# Shaping a minibinder for 8-oxo-dGTP diphosphatase

The surface this binder covers runs from the start of a helix, across neighbouring loops and onto a set of strands. Its middle is greasy, rich in isoleucine, leucine, valine and phenylalanine, while its rim offers exposed backbone and a cluster of arginines. It belongs to an 8-oxo-dGTP diphosphatase from Actinomycetes.

Target sequence: MVGAIVHHDGDVLLLERVPDDFLGGIEELPSGGVEDGETLIGALAREPAEEIGWTGPPAIDSRFVGSFDYTSASGRRARQFTVSVYAEGRAVVLSDEHAAHRWIHPSALAGARVTPETEAVIREWVSSHQ

The starting binder, a helical protein of 93 residues: MFEDFFEKLWEADKLFDEFAKELKKLKDEGKLKEEEAEKIVERFLKKIKEMGFTKDDYRFLVPILAQYIFEFFGDDFDELLPFLRKLRKRLSQ

Predicted starting complex, target first:
């Protein structure tokens, strides 16, 4: 699994799930799985185009990387890798999986409808960008 | 300018993949021992320096390499934690 903290002028991009989906209305980072036969770097190049309509190589912010292990619903060990990505602007083209997007300053994170995992990784990002 | 770091990662993609595959192969064959792990670390450090990675990049490289290793080892990943600790120590020197 790869995820991206996409940031612009200190604000972070959140995507809102469509209301009819599982956990509809929750806000999340752009993210997706590493596909069969794909490498980690390959997934980092593909995900921004699929999730938010960006083209070209991602502008990786090397100040932050987040990795953690967790137990999946199937009981298997899983590992999530999250990078920080500079945005050149705030234009976003959503896929059908998301109803809205917004740019949020991390100080407003406590009021956002995010999972505990999403909140934790953004707070780690803040600590590395002081 | 930040494209330069992603371009280095992109060019190193095969190196990371091959390195993780080599570790997996040796582990499956019962040949991955402490001395062999040390040789692999030295070879990897030489190659990333030749590609222009600097000491400032190294904190980023260990988590990336760990993720490539996880893809091949899965449930056996914890057996490689001593290897990853040695790599991190070497990169901090």
């Amino acid at each position: 699994m790869v995820g991206a903290i996409v940031h612009h002028d200190g604000d972070v991009l959140l995507l809102e799930r469509v209301p009819d989906d599982f956990l509809g209305g929750i806000e999340e980072l752009p993210s997706g799985g590493v596909e069969d036969g794909e490498t980690l770097i390959g997934a980092l190049a593909r995900e921004p185009a699929e999730e938010i309509g960006w083209t070209g190589p991602p502008a990786i912010d090397s100040r932050f990387v987040g990795s953690f292990d967790y137990t999946s619903a199937s009981g298997r060990r899983a590992r999530q890798f999250t990078v920080s990505v500079y945005a050149e602007g705030r234009a976003v083209v959503l896929s059908d999986e998301h109803a809205a997007h917004r740019w949020i300053h991390p100080s407003a994170l406590a009021g956002a409808r995010v999972t505990p995992e999403t909140e934790a990784v953004i707070r780690e990002w803040v600590s590395s960008h002081q | 300018m930040f494209e330069d770091f992603f371009e280095k990662l992109w060019e190193a993609d095969k190196l990371f993949d091959e390195f993780a595959k080599e570790l997996k192969k040796l582990k499956d064959e019962g040949k991955l021992k402490e001395e062999e792990a040390e040789k692999i670390v030295e070879r990897f450090l030489k190659k990333i320096k030749e590609m222009g990675f600097t000491k400032d990049d190294y904190r980023f490289l260990v988590p990336i390499l760990a993720q490539y290793i996880f893809e091949f080892f899965g449930d056996d990943f914890d057996e490689l934690l001593p290897f990853l600790r040695k790599l991190r120590k070497r990169l901090s020197q």

All the structures and outcomes here are computed, and none has been measured in an experiment. Each step applies a few swaps to the baseline, the best design so far. Swaps are always in the binder, and target residues are marked as such.

1. F6Y and Q67A alter both main contact helices. F6, on helix 1, lies against target I41, A45, P57, P58 and I60. Q67, on helix 3, touches target L40, R79 and F81 and hydrogen-bonds to that arginine's backbone. The pair comes out behind in the prediction, and the variant cannot be placed reliably. A hydroxyl in greasy surroundings or the loss of the glutamine's bond could be responsible.

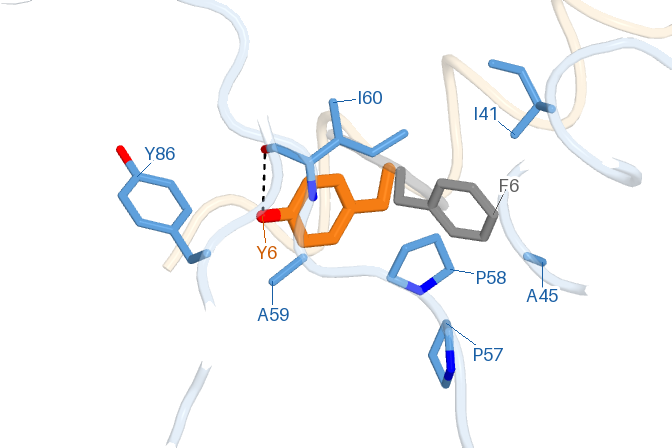
F6Y beside target I41, P58 and I60, with the old side chain gray, the new one orange and target residues blue. Only one of the repeated predictions is pictured each time, with dashes for its possible hydrogen bonds; the text counts only contacts that most of the models share.

2. Y68Q and F77Y remove one tyrosine and add another. Y68 covers target T39, L40 and I41, bonding to the backbone of the last, while F77 rests on target R79. The swaps are predicted to improve binding and enter the baseline. Q68 only grazes the target, but Y77 adds a hydrogen bond to target R79. Binder W10 now bonds to target T39, and binder D13 to the backbone of target L40, so the smaller residue at 68 may let helix 1 settle in.

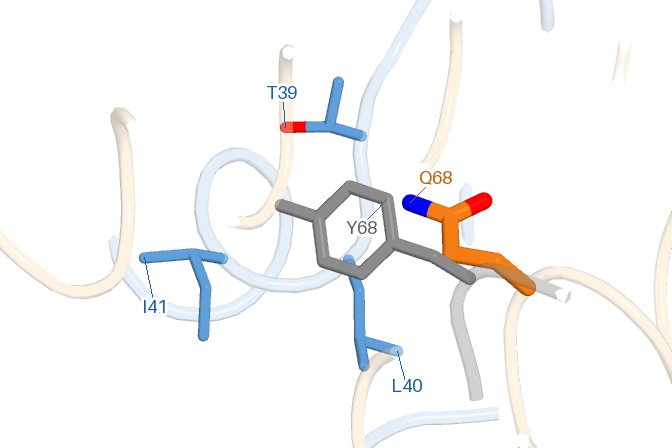
Y68Q next to target T39, L40 and I41.

3. Q67A and Y77F change two residues that touch and hydrogen-bond to target R79, with Q67 also meeting target L40 and F81. This variant is predicted to bind much more weakly. No dependable arrangement emerges. Both designs carrying Q67A have lost ground, which suggests that the glutamine matters, though neither tests it alone.

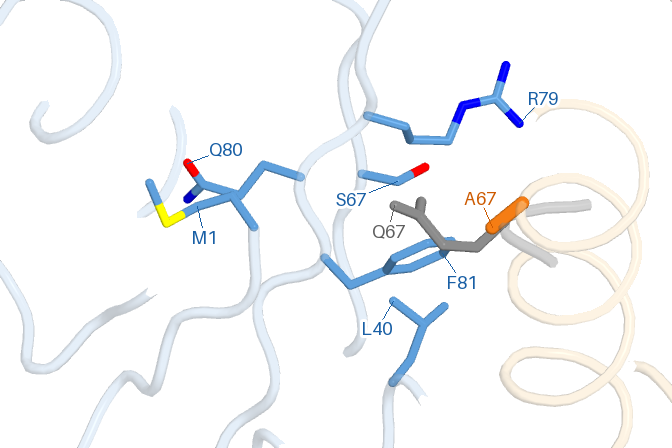
Q67A among target L40, R79 and F81.

4. L9Y enlarges a leucine resting on target I41, and D78Q neutralizes an aspartate that forms a salt bridge with target R77. Together they are predicted to destabilize the complex severely, leaving the binder's position uncertain. Crowding by the ring and loss of the charge pair are both plausible causes.

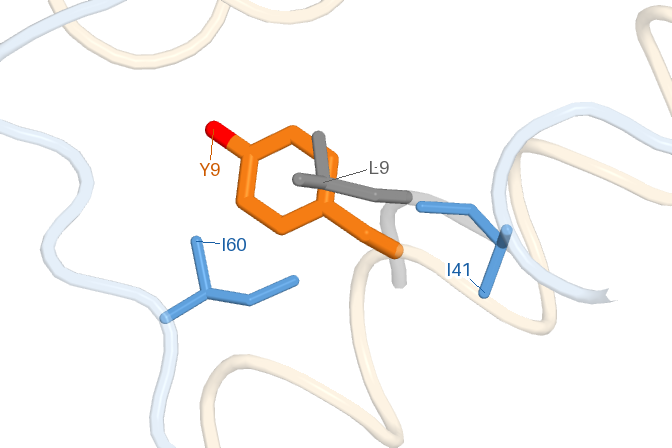
L9Y near target I41 and I60.

5. D17R reverses a charge beside target T39, while Y58K replaces a residue with no lasting target contact. The design comes out ahead in the prediction and becomes the baseline. R17 reaches target G37, and binder L9 and R59 pick up target I60 and V65 respectively, although R59 loses a backbone bond to target R63. Removing an acid near the target's acidic E38 loop may help, but Y58K could also contribute.

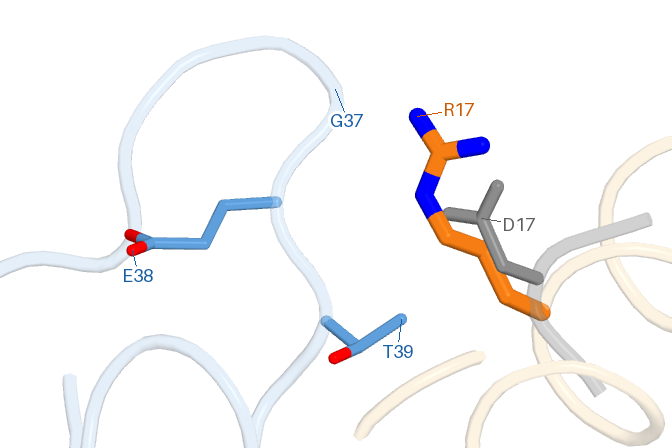
D17R alongside target G37, E38 and T39.

6. F6A, L9K and I64L all concern the greasy centre. F6 spans the patch from target I41 to I60, L9 touches both those isoleucines, and I64 meets target L40 and F81. The trio falls far behind in the prediction, with no trustworthy placement. Removing a ring while putting a charge against hydrocarbon probably costs too much.

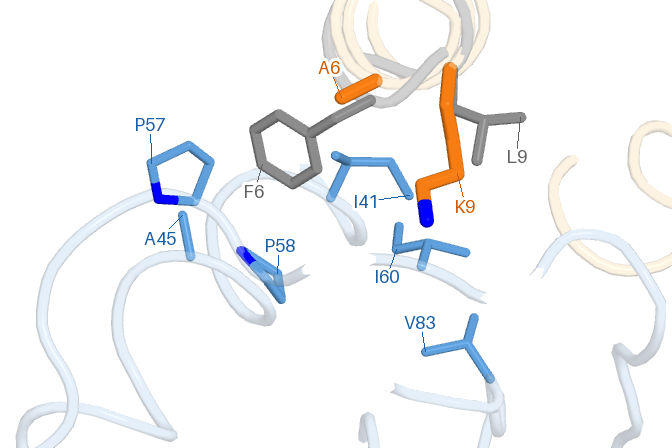
F6A and L9K near target I41 and I60, with the variant laid onto the baseline's pose.

7. D13S and D57N replace two aspartates. D13 sits against target T39, L40 and I41 and bonds to the backbone of the latter two, whereas D57 just brushes target S62. Predicted binding is greatly impaired, and the binder finds no clear seat. Aspartate suits the free backbone NH groups at the start of a helix, and serine may be too short to cap the target's helix this way.

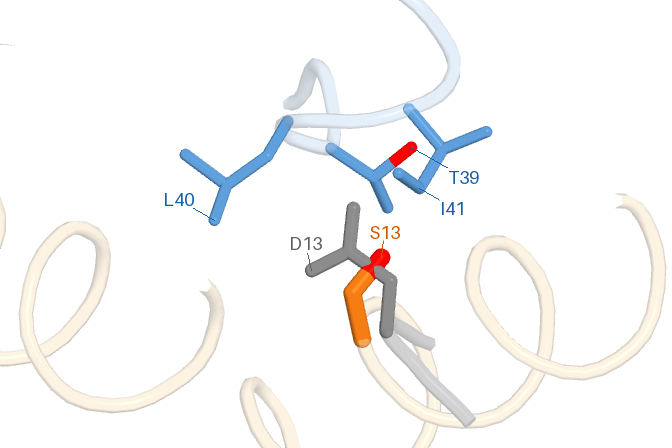
D13S at target T39, L40 and I41, with the variant overlaid on the baseline's pose.

8. R59F and Y77L put in purely hydrophobic side chains. R59 bonds to the backbone of target S62 and lies along target R63 and V65, while Y77 bonds to target R79. The complex is predicted to be strongly destabilized, and its geometry is unresolved. Neither new side chain can make those hydrogen bonds, which may explain the drop.

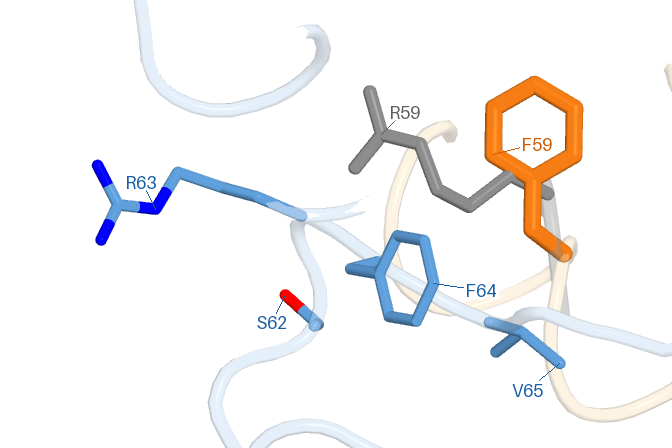
R59F beside target S62, R63 and V65.

9. E3W, F6Q and R17Q come next. E3 skims target P57, F6 occupies the patch around target I41 and I60, and R17 touches target G37. The result is predicted to bind more tightly, so all three join the baseline. Q6 bonds to the backbone of target I60, and Q17 to that of target G37 and E38, while W3 has no steady partner. Binder E71 also gains target M1 and V34. The new backbone bonds plausibly outweigh the lost ring.

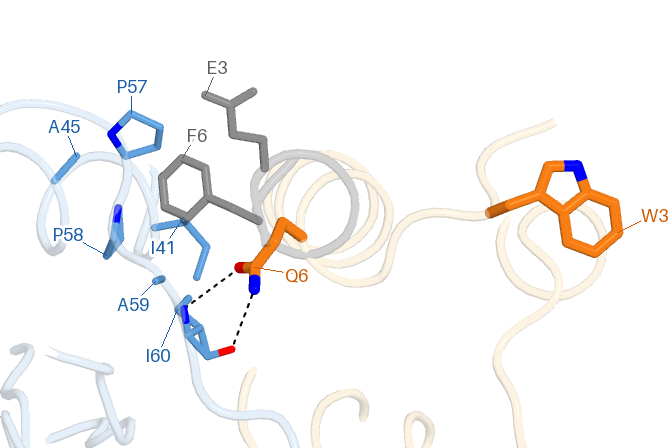
F6Q and E3W near target P57, P58 and I60.

10. F5I, K14P and F60M replace two rings and a lysine. Both phenylalanines lean on target I60 and S62, F60 also reaches target V65, and K14 grazes target T39. The prediction puts this design far behind. I5 makes only glancing contact, M60 misses target V65, and binder Q6 and D13 each lose a backbone bond. Thinner packing may combine with a proline distorting helix 1.

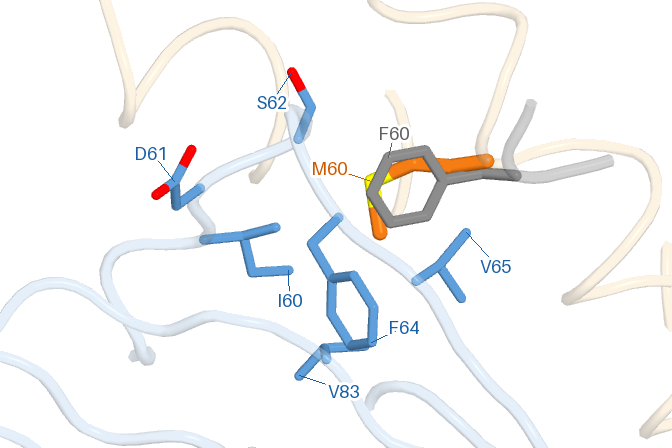
F60M against target I60, S62 and V65.

11. D57A and L81E change residues on helices 3 and 4, neither in steady contact with the target. They are predicted to impair binding severely. The new residues also stay clear, but helix 1 contacts shuffle and binder D13 loses its bond to target L40. The effect may be indirect, passing through the binder's own fold.

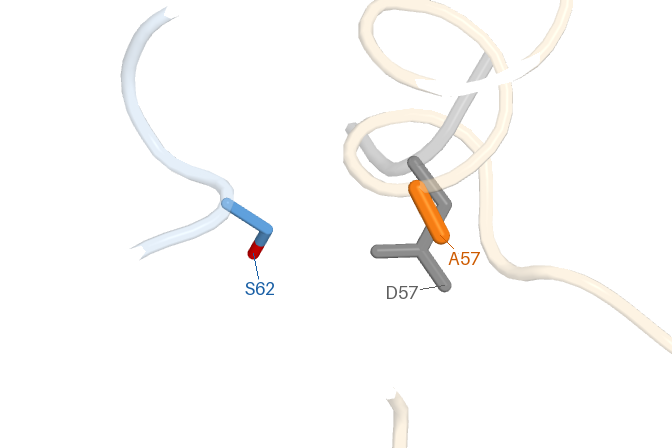
D57A and nearby target S62.

12. D57A now appears with R88K, a conservative swap at another position with no regular target partner. Much weaker binding is predicted. Neither new residue engages the target, yet the binder shifts and its D13 again lets go of the target L40 backbone. Suspicion falls on the shared D57A, though its contacts offer no explanation.

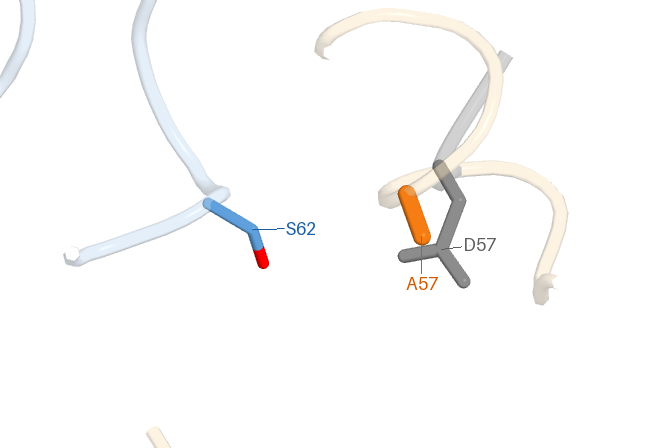
D57A in this variant, shown with target S62.

13. F5I trims a ring lying on target I60 and S62, and P63W enlarges a proline seated on target V65 and F81. The pair comes out far behind in the prediction. W63 adds target G66 and S67, but I5 hardly reaches the surface, and binder Q17 and E71 lose bonds to target G37 and M1 respectively. The tryptophan may gain local contact by levering other parts away.

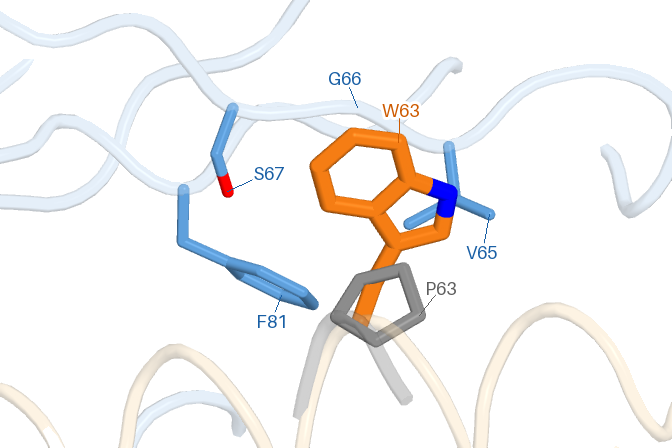
P63W over target V65, G66, S67 and F81.

14. R59L, Q67K and Y77F are combined. R59 and Q67 bond to the backbone of target S62 and R79 respectively, while Y77 now only brushes target R77 and R79. These swaps are predicted to destabilize the complex greatly, and no reliable docking remains. Disturbing both backbone anchors is a likely cause, perhaps compounded by placing lysine near the target's arginines.

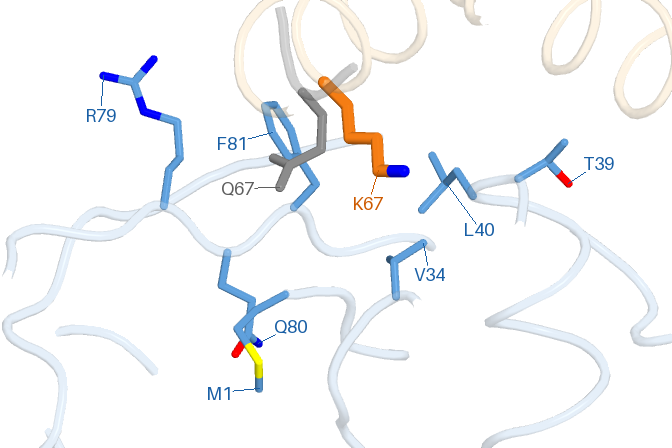
Q67K amid target L40, R79 and F81.

15. F2R replaces a loop residue with no consistent contact, and I64L reshapes a side chain touching target F81. Predicted binding is essentially unchanged, so the baseline stays. R2 bonds to target S62, L64 adds target L40, and binder Q6 gains a bond to the backbone of target P58. Extra contacts do not automatically bring a predicted gain.

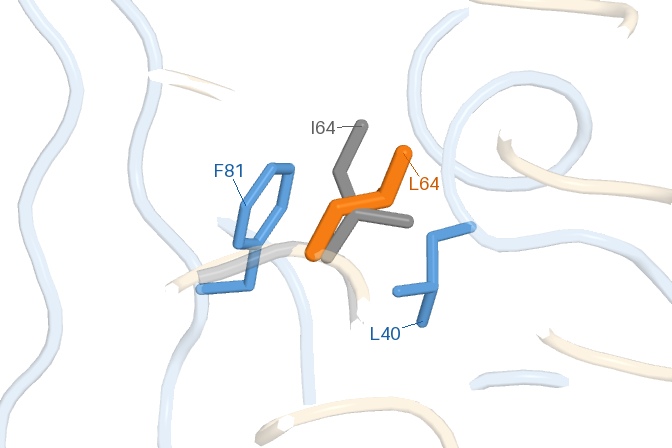
I64L with target L40 and F81.

16. D57A, at a position without steady contact, is paired with I64L, whose isoleucine meets target F81. This combination is predicted to bind far more weakly. L64 touches target L40, V65 and F81, while binder Q17 loses its bond to target G37. Since the previous step tolerates leucine, D57A is the likelier cause.

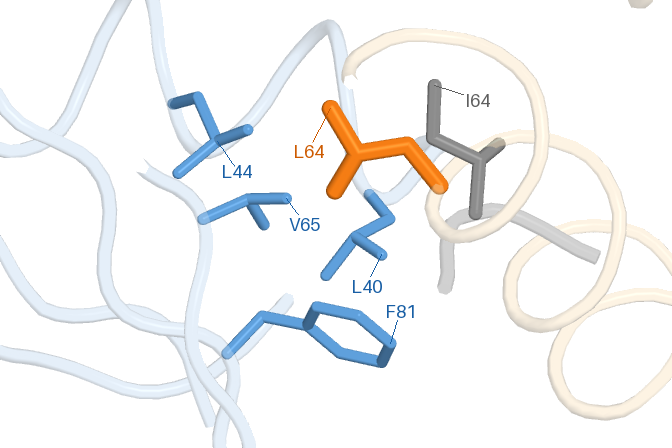
I64L among target L40, L44, V65 and F81.

17. A20T and K49L alter helices 1 and 2 at sites with no persistent target contact. The design lands far behind in the prediction. Neither new residue engages the target, but binder Q17 loses its bonds to target G37 and E38, and binder F5 leaves target I60. Altered packing inside the binder might displace helix 1, although the contacts cannot establish this.

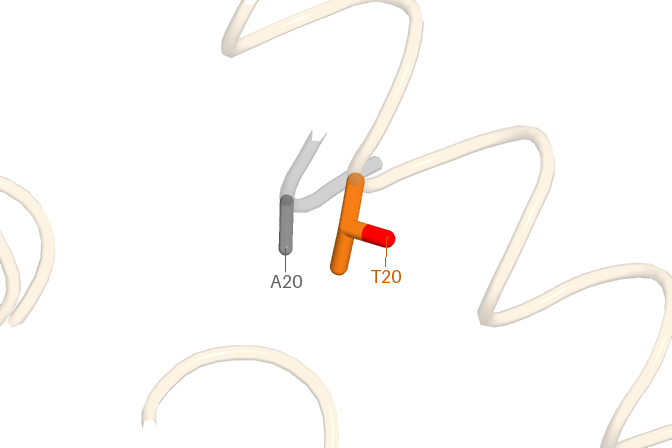
A20T, with no target residue close enough to draw.

18. D13L and D57E exchange one aspartate for a hydrophobe and lengthen another. D13 bonds to target T39 and the backbone of target L40 and I41, while D57 has no steady target partner. The swaps are predicted to impair binding heavily, and the binder has no well-defined position. Leucine cannot accept hydrogen bonds, which fits the proposed capping role, though position 57 may share the blame.

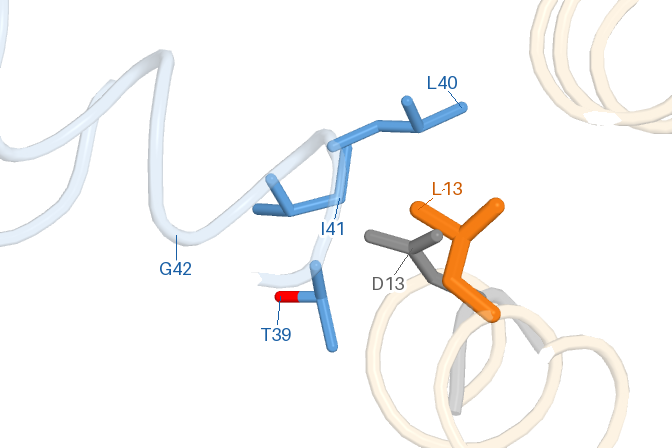
D13L by target T39, L40, I41 and G42, with the variant superimposed on the baseline's pose.

The best design is the baseline from step 9. It carries E3W, F6Q, D17Q (by way of arginine), Y58K, Y68Q and F77Y. It comes out far ahead of the start in the prediction, with a confidently modelled interface.

Final sequence: MFWDFQEKLWEADKLFQEFAKELKKLKDEGKLKEEEAEKIVERFLKKIKEMGFTKDDKRFLVPILAQQIFEFFGDDYDELLPFLRKLRKRLSQ

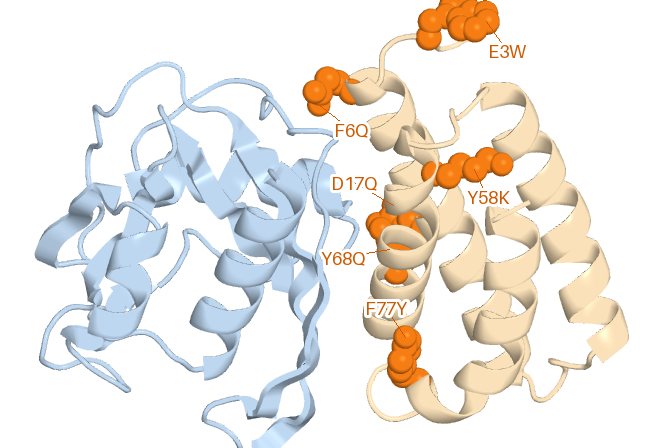
The final complex, with the target pale blue, the binder pale orange and side chains that differ from the start as orange spheres.

The predictions favor a hydrophobic centre ringed by polar side chains that reach the target's backbone. In the centre, binder F5, L9 and F60 cover target I60, binder W10 covers target I41 and G42, and the compact binder residues P63 and I64 meet target F81. Leucine appears acceptable at binder position 64.

Around that centre, the favored binder has an aspartate at 13 to cap the target helix at L40 and I41. Glutamines at 6, 17 and 67 bond to the backbone of target I60, G37 and E38, and R79, and an arginine at 59 does the same for target S62. Binder E71 holds the backbone of target M1, while binder D75 and D78 form salt bridges with target R76 and R77. Glutamine at 68 and tyrosine at 77 are favored as a pair.

Because the swaps come in groups, individual warnings remain inferences. The predictions argue against stripping the hydrogen-bonding groups from binder positions 13, 59 and 67, adding bulk or charge at 9, adding bulk at 63, trimming the rings at 5 and 60, or putting proline in helix 1. They also favor keeping binder D57 and treating positions away from the interface with care, since these may hold the contact helices in place.